# Substitutions in a minibinder against a Streptosporangiales anti-sigma factor antagonist

The target was an anti-sigma factor antagonist from Streptosporangiales.

Target sequence: MTLIDTAPLGGATASAPAGSALTLIHLCGDIDIFTTSQLRQRLLDALDYSTGLLVLNLSQVTFCGAGGLGVLIGVQGRARARGITLALTGVPLRVARLLRITGLDRRLPIMA

Starting binder sequence: MKKLTKKELREGLEYLYSIAKKLYNKQKNRDADLAEFAKRFMKILKIMLYLLENVPSLQDALQEEYYQMKAFYDFLKDAIEKKINN

Computed backbone of the complex, before any changes:
Amino acid sequence: MTLIDTAPLGGATASAPAGSALTLIHLCGDIDIFTTSQLRQRLLDALDYSTGLLVLNLSQVTFCGAGGLGVLIGVQGRARARGITLALTGVPLRVARLLRITGLDRRLPIMA
Amino acid sequence: MKKLTKKELREGLEYLYSIAKKLYNKQKNRDADLAEFAKRFMKILKIMLYLLENVPSLQDALQEEYYQMKAFYDFLKDAIEKKINN
């Protein structure tokens, strides 16, 4: 499985106003066994650089299993503690439906 | 994150497998997307149980993965149990 990560949009600096930087990360492939460790570390690293909004683009994701959802839940909790909003975009219909059925969409907002 | 013995990790994985199996069996003729999710959850848990018994050097990595899956289950326990029981 392949994960793709991009630099924050608009660039982040130590002196940037709060909430002015958008960090966008593109994910792809199956988020499954042993790749969740790498995903978790990459998202935690992104939180260290984020100042307001961290967006995950799931448009190239083919499957997100229980481990991957667990990572998103844990990272969301850490983002919340730091005042950072974690949001999802490009969520495939099957993944979006799973989020709604489980109620997880209330913790992980989905953007258009 | 608490370090688990091999026995504790095996028991945790076996418990999650039993939950995934119940979810699959209940949903396989009701909700194809949820059934597919549960089926893949079962497959991954079987792989992890095999690796735990056969590759001792992976125990710490398997424990980290287990805790991510457990976080998912603990967070969504009521919703999952509704889908198993209803």
């Amino acid at each position: 499985m392949t994960l793709i990560d991009t630099a924050p949009l608009g660039g982040a600096t130590a002196s940037a106003p709060a909430g002015s930087a958008l960090t966008l990360i593109h994910l792809c492939g199956d988020i499954d066994i042993f790749t969740t460790s790498q995903l978790r570390q990459r998202l935690l690293d992104a939180l260290d650089y984020s100042t307001g909004l961290l967006v995950l683009n799931l448009s190239q994701v083919t499957f997100c299993g229980a481990g991957g959802l667990g990572v998103l839940i844990g990272v969301q909790g850490r983002a919340r503690a730091r005042g950072i909003t974690l949001a999802l975009t490009g969520v495939p219909l099957r993944v979006a439906r799973l989020l709604r059925i489980t109620g997880l969409d209330r913790r992980l907002p989905i953007m258009a | 994150m608490k370090k688990l013995t091999k026995k504790e990790l095996r028991e945790g994985l076996e418990y999650l497998y039993s939950i995934a199996k119940k979810l699959y069996n209940k949903q396989k003729n009701r909700d194809a997307d949820l059934a597919e999710f549960a089926k893949r959850f079962m497959k991954i848990l079987k792989i992890m149980l095999y690796l735990l018994e056969n590759v001792p050097s992976l125990q710490d990595a398997l424990q980290e993965e287990y805790y991510q899956m457990k976080a998912f289950y603990d967070f969504l326990k009521d919703a999952i149990e509704k889908k198993i029981n209803n």

All structures and binding outcomes described here were predicted by computation, and none was measured.

## F41W

F41W enlarged an aromatic residue in binder helix 2 that rested against target A66. Computationally, this variant bound very unfavorably compared with the starting design, which remained the current lead. It could not be placed reliably on the target, so its contacts were unknown. The indole ring may have been too large for the space beside target A66.

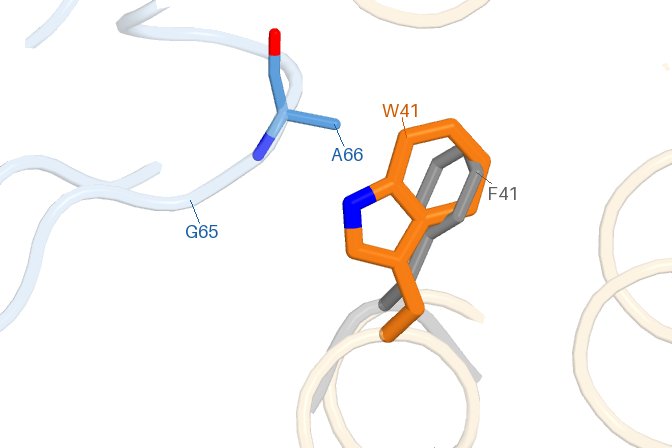
F41W near target G65 and A66, with the old side chain in gray, the new one in orange and target residues in blue. In every panel, a dashed line is a polar contact in that particular model; the text goes by what most predictions agree on, which may be fewer bonds.

## A71Y

A71Y replaced a small residue in binder helix 3 that only grazed target G70 and I73. The substitution left predicted affinity about the same and was not retained. The tyrosine reached target G74, suggesting that there was room for a ring here but little to gain from it.

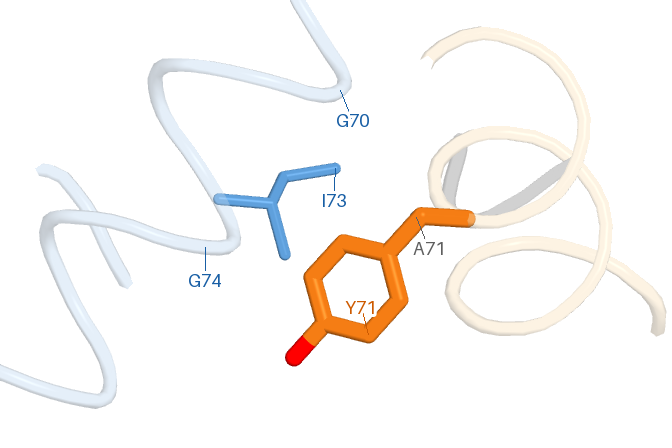
A71Y near target G70, I73 and G74.

## R40W

R40W removed an arginine in binder helix 2 that formed a salt bridge with target D30 and lay against target F63. Predicted binding trailed far behind that of the current lead, and the variant was dropped. No dependable model of the complex emerged. Loss of the charge pair was a plausible cause, although the bulk of tryptophan may have contributed.

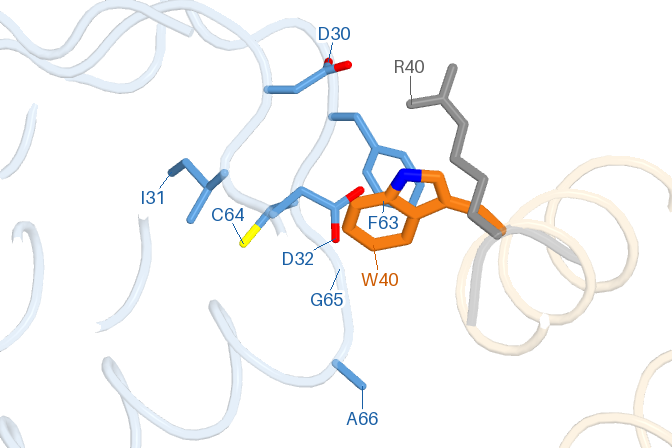
R40W, superimposed on the earlier design's pose, near target D30, D32 and F63.

## E65N

E65N shortened and neutralized a residue in binder helix 3 that touched target T36 and hydrogen-bonded to it. Modelled binding stayed essentially level, and the lead was unchanged. The asparagine instead contacted target I33 and hydrogen-bonded to its backbone, so one polar interaction probably compensated for the other.

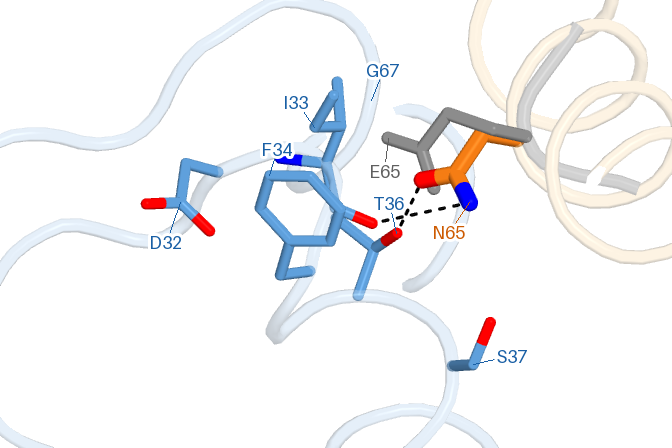
E65N near target I33 and T36.

## A79Q

A79Q lengthened a side chain in binder helix 3 that sat against target T102. The substitution had a neutral influence on predicted binding and was not kept. Glutamine met the same threonine without forming a hydrogen bond, so its amide apparently added nothing useful.

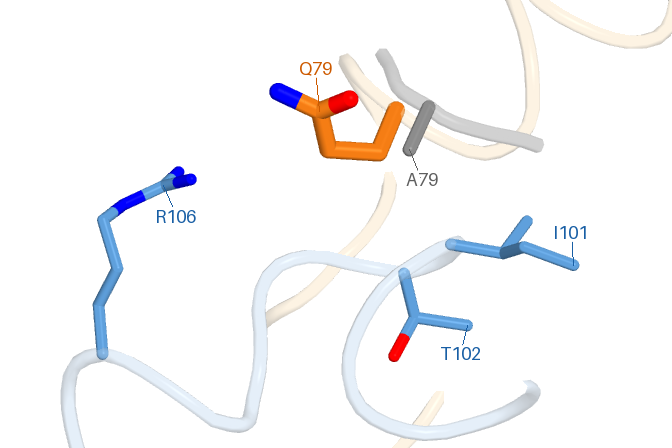
A79Q near target I101, T102 and R106.

## L76A

L76A trimmed a leucine in binder helix 3 that also contacted target T102. Computationally, the binder carrying L76A bound far more favorably than the starting design, and it became the current lead. Alanine still touched target T102, while binder F72 gained contacts with target I73 and T102, and binder F75 with target G103. The smaller side chain probably let the helix settle so that both phenylalanines fitted more closely.

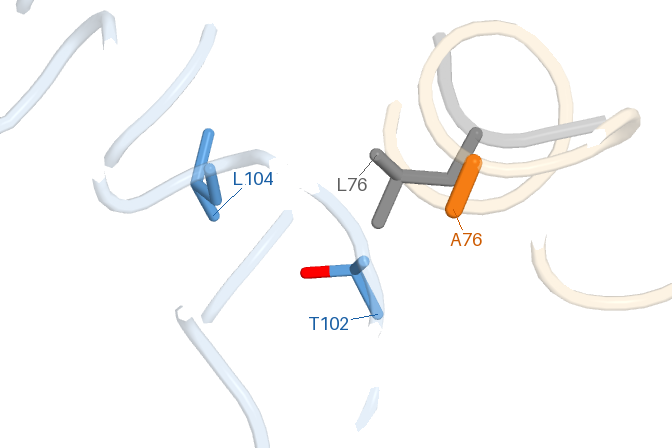
L76A near target T102 and L104.

## R40Y

In the L76A background, R40Y replaced the binder arginine that paired with target D30 and leaned on target F63. The substitution severely compromised predicted affinity and was rejected. Tyrosine touched target F63 and G65, but the salt bridge was gone. New contacts from binder L34 to target I101 and from binder E36 to target R94 did not make up the difference. Together with R40W, this suggested that the position needed a positive charge more than an aromatic surface.

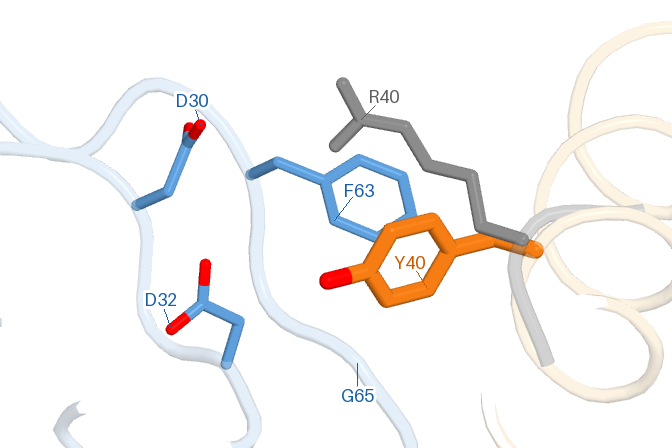
R40Y near target D30, D32, F63 and G65.

## F75D

F75D put an acid in place of a ring in binder helix 3 that nestled among target I73, G103, L104 and R107. Predicted binding trailed that of the current lead, so phenylalanine was kept. Aspartate formed a salt bridge with target R107 and still touched I73 and L104, but not G103. Contacts of binder E65 and F72 also shifted. The new charge pair probably could not repay the loss of a broad nonpolar surface.

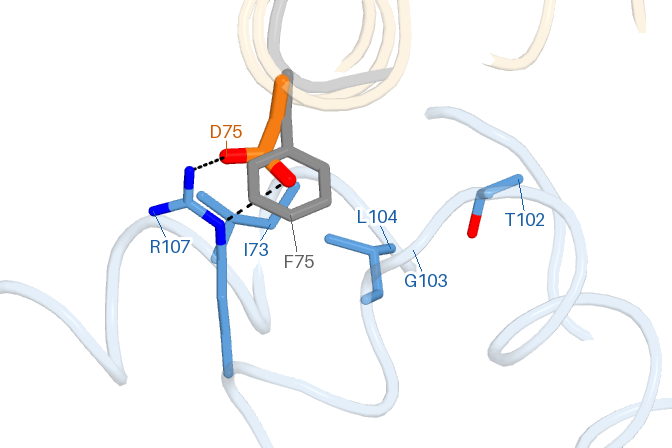
F75D near target I73, G103, L104 and R107.

## F37Y

F37Y added a hydroxyl to a ring in binder helix 2 that was surrounded by target F63, G65, A66, L69 and L98. Computed binding went down, and the variant was set aside. Tyrosine hydrogen-bonded to the backbone of target A66 but no longer packed against A66 or L69, and binder D33 lost its salt bridge with target R97. Accommodating the hydroxyl probably displaced the ring within this largely nonpolar pocket.

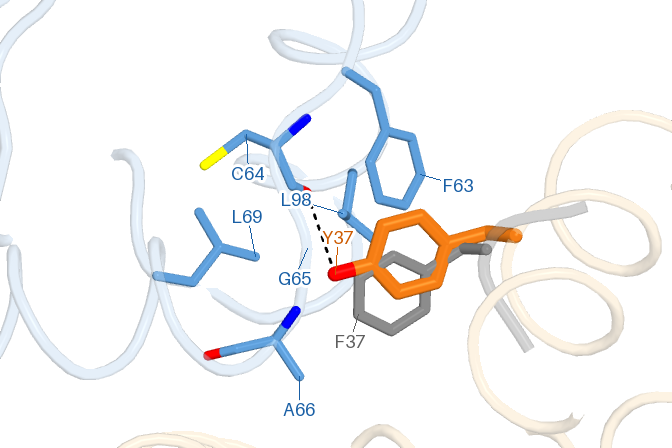
F37Y near target F63, G65, A66, L69 and L98.

## F75Y

F75Y added a hydroxyl to the binder ring that contacted target I73, G103, L104 and R107. Its influence on predicted binding was neutral, and it was not carried forward. Tyrosine preserved those contacts and hydrogen-bonded to the backbone of target G103, while binder F72 exchanged target I73 for L104. Considered alongside F75D, this pointed to the ring as the useful feature.

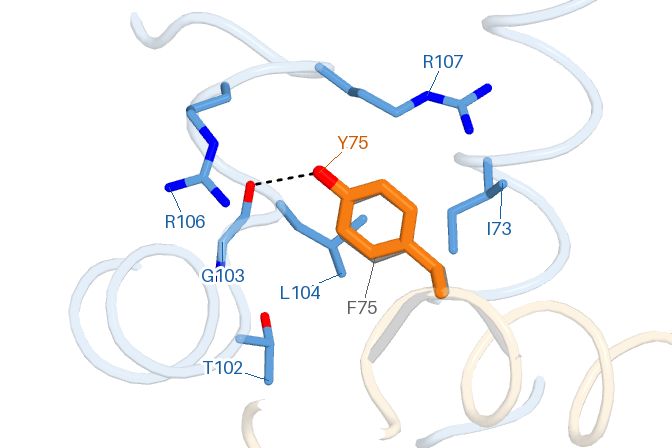
F75Y near target I73, G103, L104 and R107.

## A76Q

A76Q placed a longer, polar side chain where the binder's alanine touched target T102. Computationally, this variant bound much less favorably than the current lead, and alanine was retained. Glutamine contacted target T102 and G103 and hydrogen-bonded to the T102 backbone. Salt bridges appeared elsewhere, but binder F75 lost its contact with target G103. Because both leucine and glutamine fared far worse than alanine, size was the likely constraint.

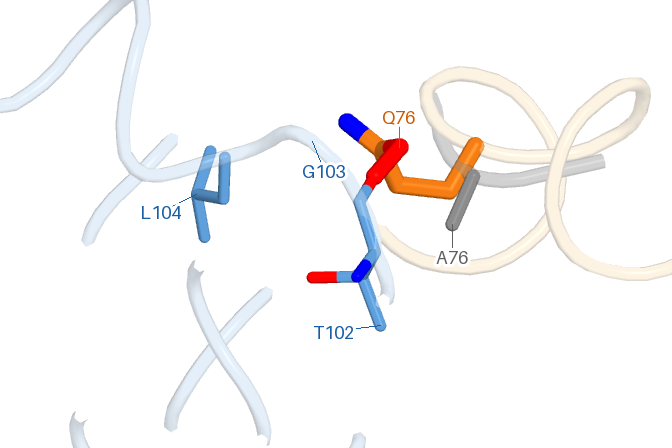
A76Q near target T102, G103 and L104.

## E65D

E65D shortened the binder glutamate that, in the current lead, touched target I33 and T36 and hydrogen-bonded to T36. The substitution compromised predicted affinity and was discarded. Aspartate kept only the contact with target I33, and binder F72 lost touch with target I73. Since the similarly short asparagine had been tolerated in the starting design, the likelier problem was the loss of a hydrogen bond without a replacement.

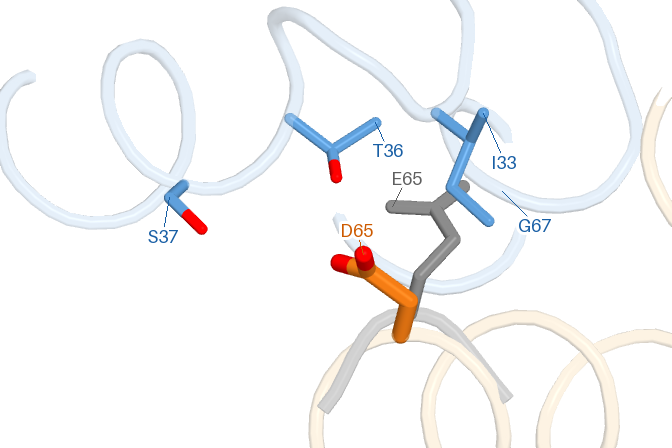
E65D near target I33 and T36.

## M69L

M69L introduced a branched side chain where a methionine in binder helix 3 met target A66. Modelled binding fell short of that of the current lead, so methionine stayed. Leucine touched target I33 as well as A66, and binder I47 reached target F34. However, binder E65 no longer packed against target T36, nor binder Q68 against target G67. The less flexible leucine may have nudged this stretch of helix out of position.

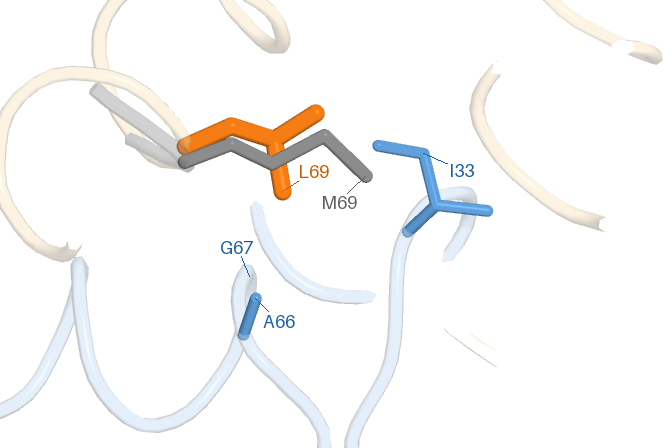
M69L near target I33, A66 and G67.

## E36Y

E36Y replaced a glutamate in binder helix 2 that had no consistent contact with the target. Predicted binding went up, and L76A+E36Y became the current lead. The tyrosine lay against target F63 and R94, although binder A79 lost its contact with target T102. The ring probably extended the interface, as aromatic faces suit both phenylalanine and the flat end of arginine.

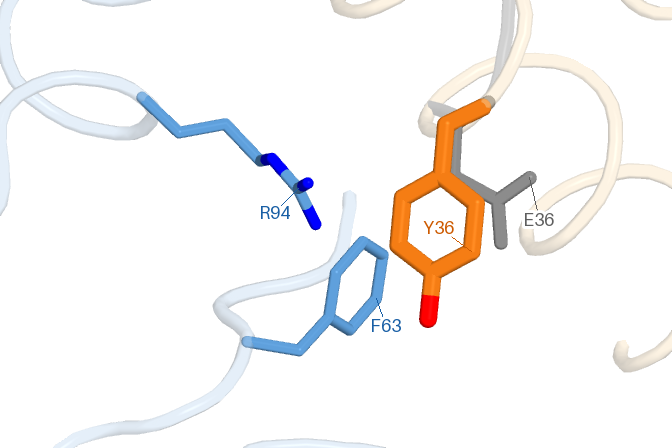
E36Y near target F63 and R94.

## I44E

I44E introduced a charge in binder helix 2, where isoleucine rested on target D32 and I33. The substitution favored binding in the prediction and was added to the current lead. Glutamate kept both contacts and hydrogen-bonded to the backbone of target I33, which binder I47 now also touched. These gains apparently outweighed any repulsion from the nearby, negatively charged target D32.

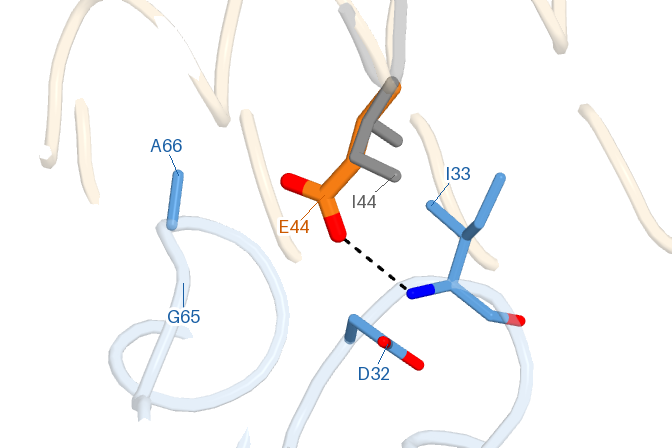
I44E near target D32 and I33.

## Q68N

Q68N shortened an amide side chain in binder helix 3 that lay against target G67 and V71. Computationally, the variant bound comparably to the current lead and did not replace it. Asparagine kept both contacts, and binder A79 regained target T102. The extra length of glutamine seemed unnecessary.

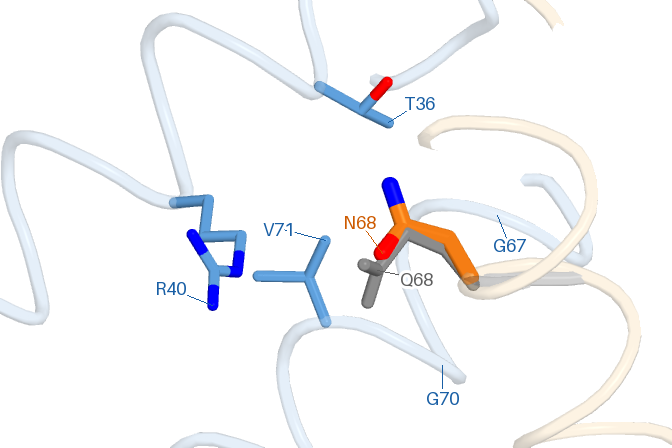
Q68N near target G67 and V71.

## Y36W

Y36W enlarged the binder ring that contacted target F63 and R94. The substitution left predicted affinity essentially unchanged, and tyrosine was kept. Tryptophan touched the same residues, suggesting that either ring covered this patch adequately.

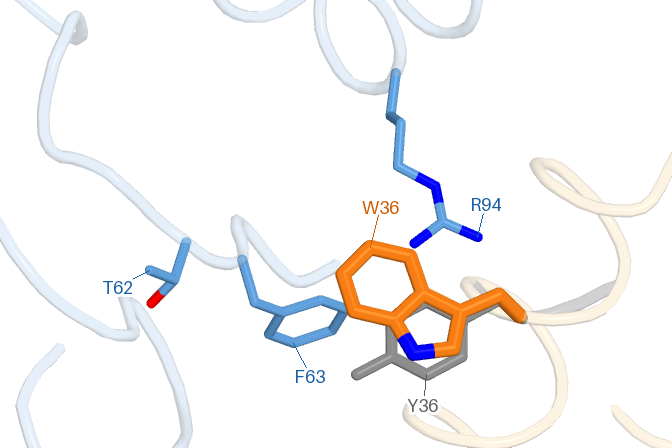
Y36W near target T62, F63 and R94.

## L76A+E36Y+I44E

The best design overall carried L76A+E36Y+I44E. It was predicted to bind far better than the starting design, and its interface was modelled with confidence.

Final binder sequence: MKKLTKKELREGLEYLYSIAKKLYNKQKNRDADLAYFAKRFMKELKIMLYLLENVPSLQDALQEEYYQMKAFYDFAKDAIEKKINN

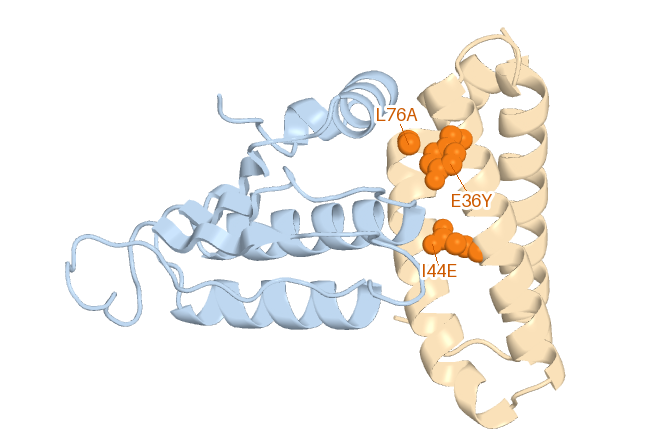
The final complex, with the target in pale blue, the binder in pale orange and the side chains changed by L76A+E36Y+I44E as orange spheres.

The predictions favored a nonpolar core supplied by binder helices 2 and 3. Binder F37 filled the pocket lined by target F63, L69 and L98, while binder F41, M69 and F72 gathered around target A66. Binder position 75 was best served by phenylalanine or tyrosine, and position 76 by a small alanine against target T102. Tyrosine or tryptophan at binder position 36 extended the interface over target F63 and R94.

Around this core, the models favored specific polar partners. Binder R40 paired with target D30 and D32 in the final design, and binder E44 hydrogen-bonded to the backbone of target I33. Binder position 65 accepted glutamate or, in the starting background, asparagine, each of which made a hydrogen bond. Binder D31 and D33 paired with the basic patch at target R94 and R97, although neither was varied.

The predictions disfavored aromatic replacements for binder R40, longer side chains at position 76, tryptophan at 41, tyrosine at 37, leucine at 69, and aspartate at 65 or 75. An added hydrogen bond or salt bridge did not improve predicted binding when it came at the expense of the fit of the binder's aromatic rings.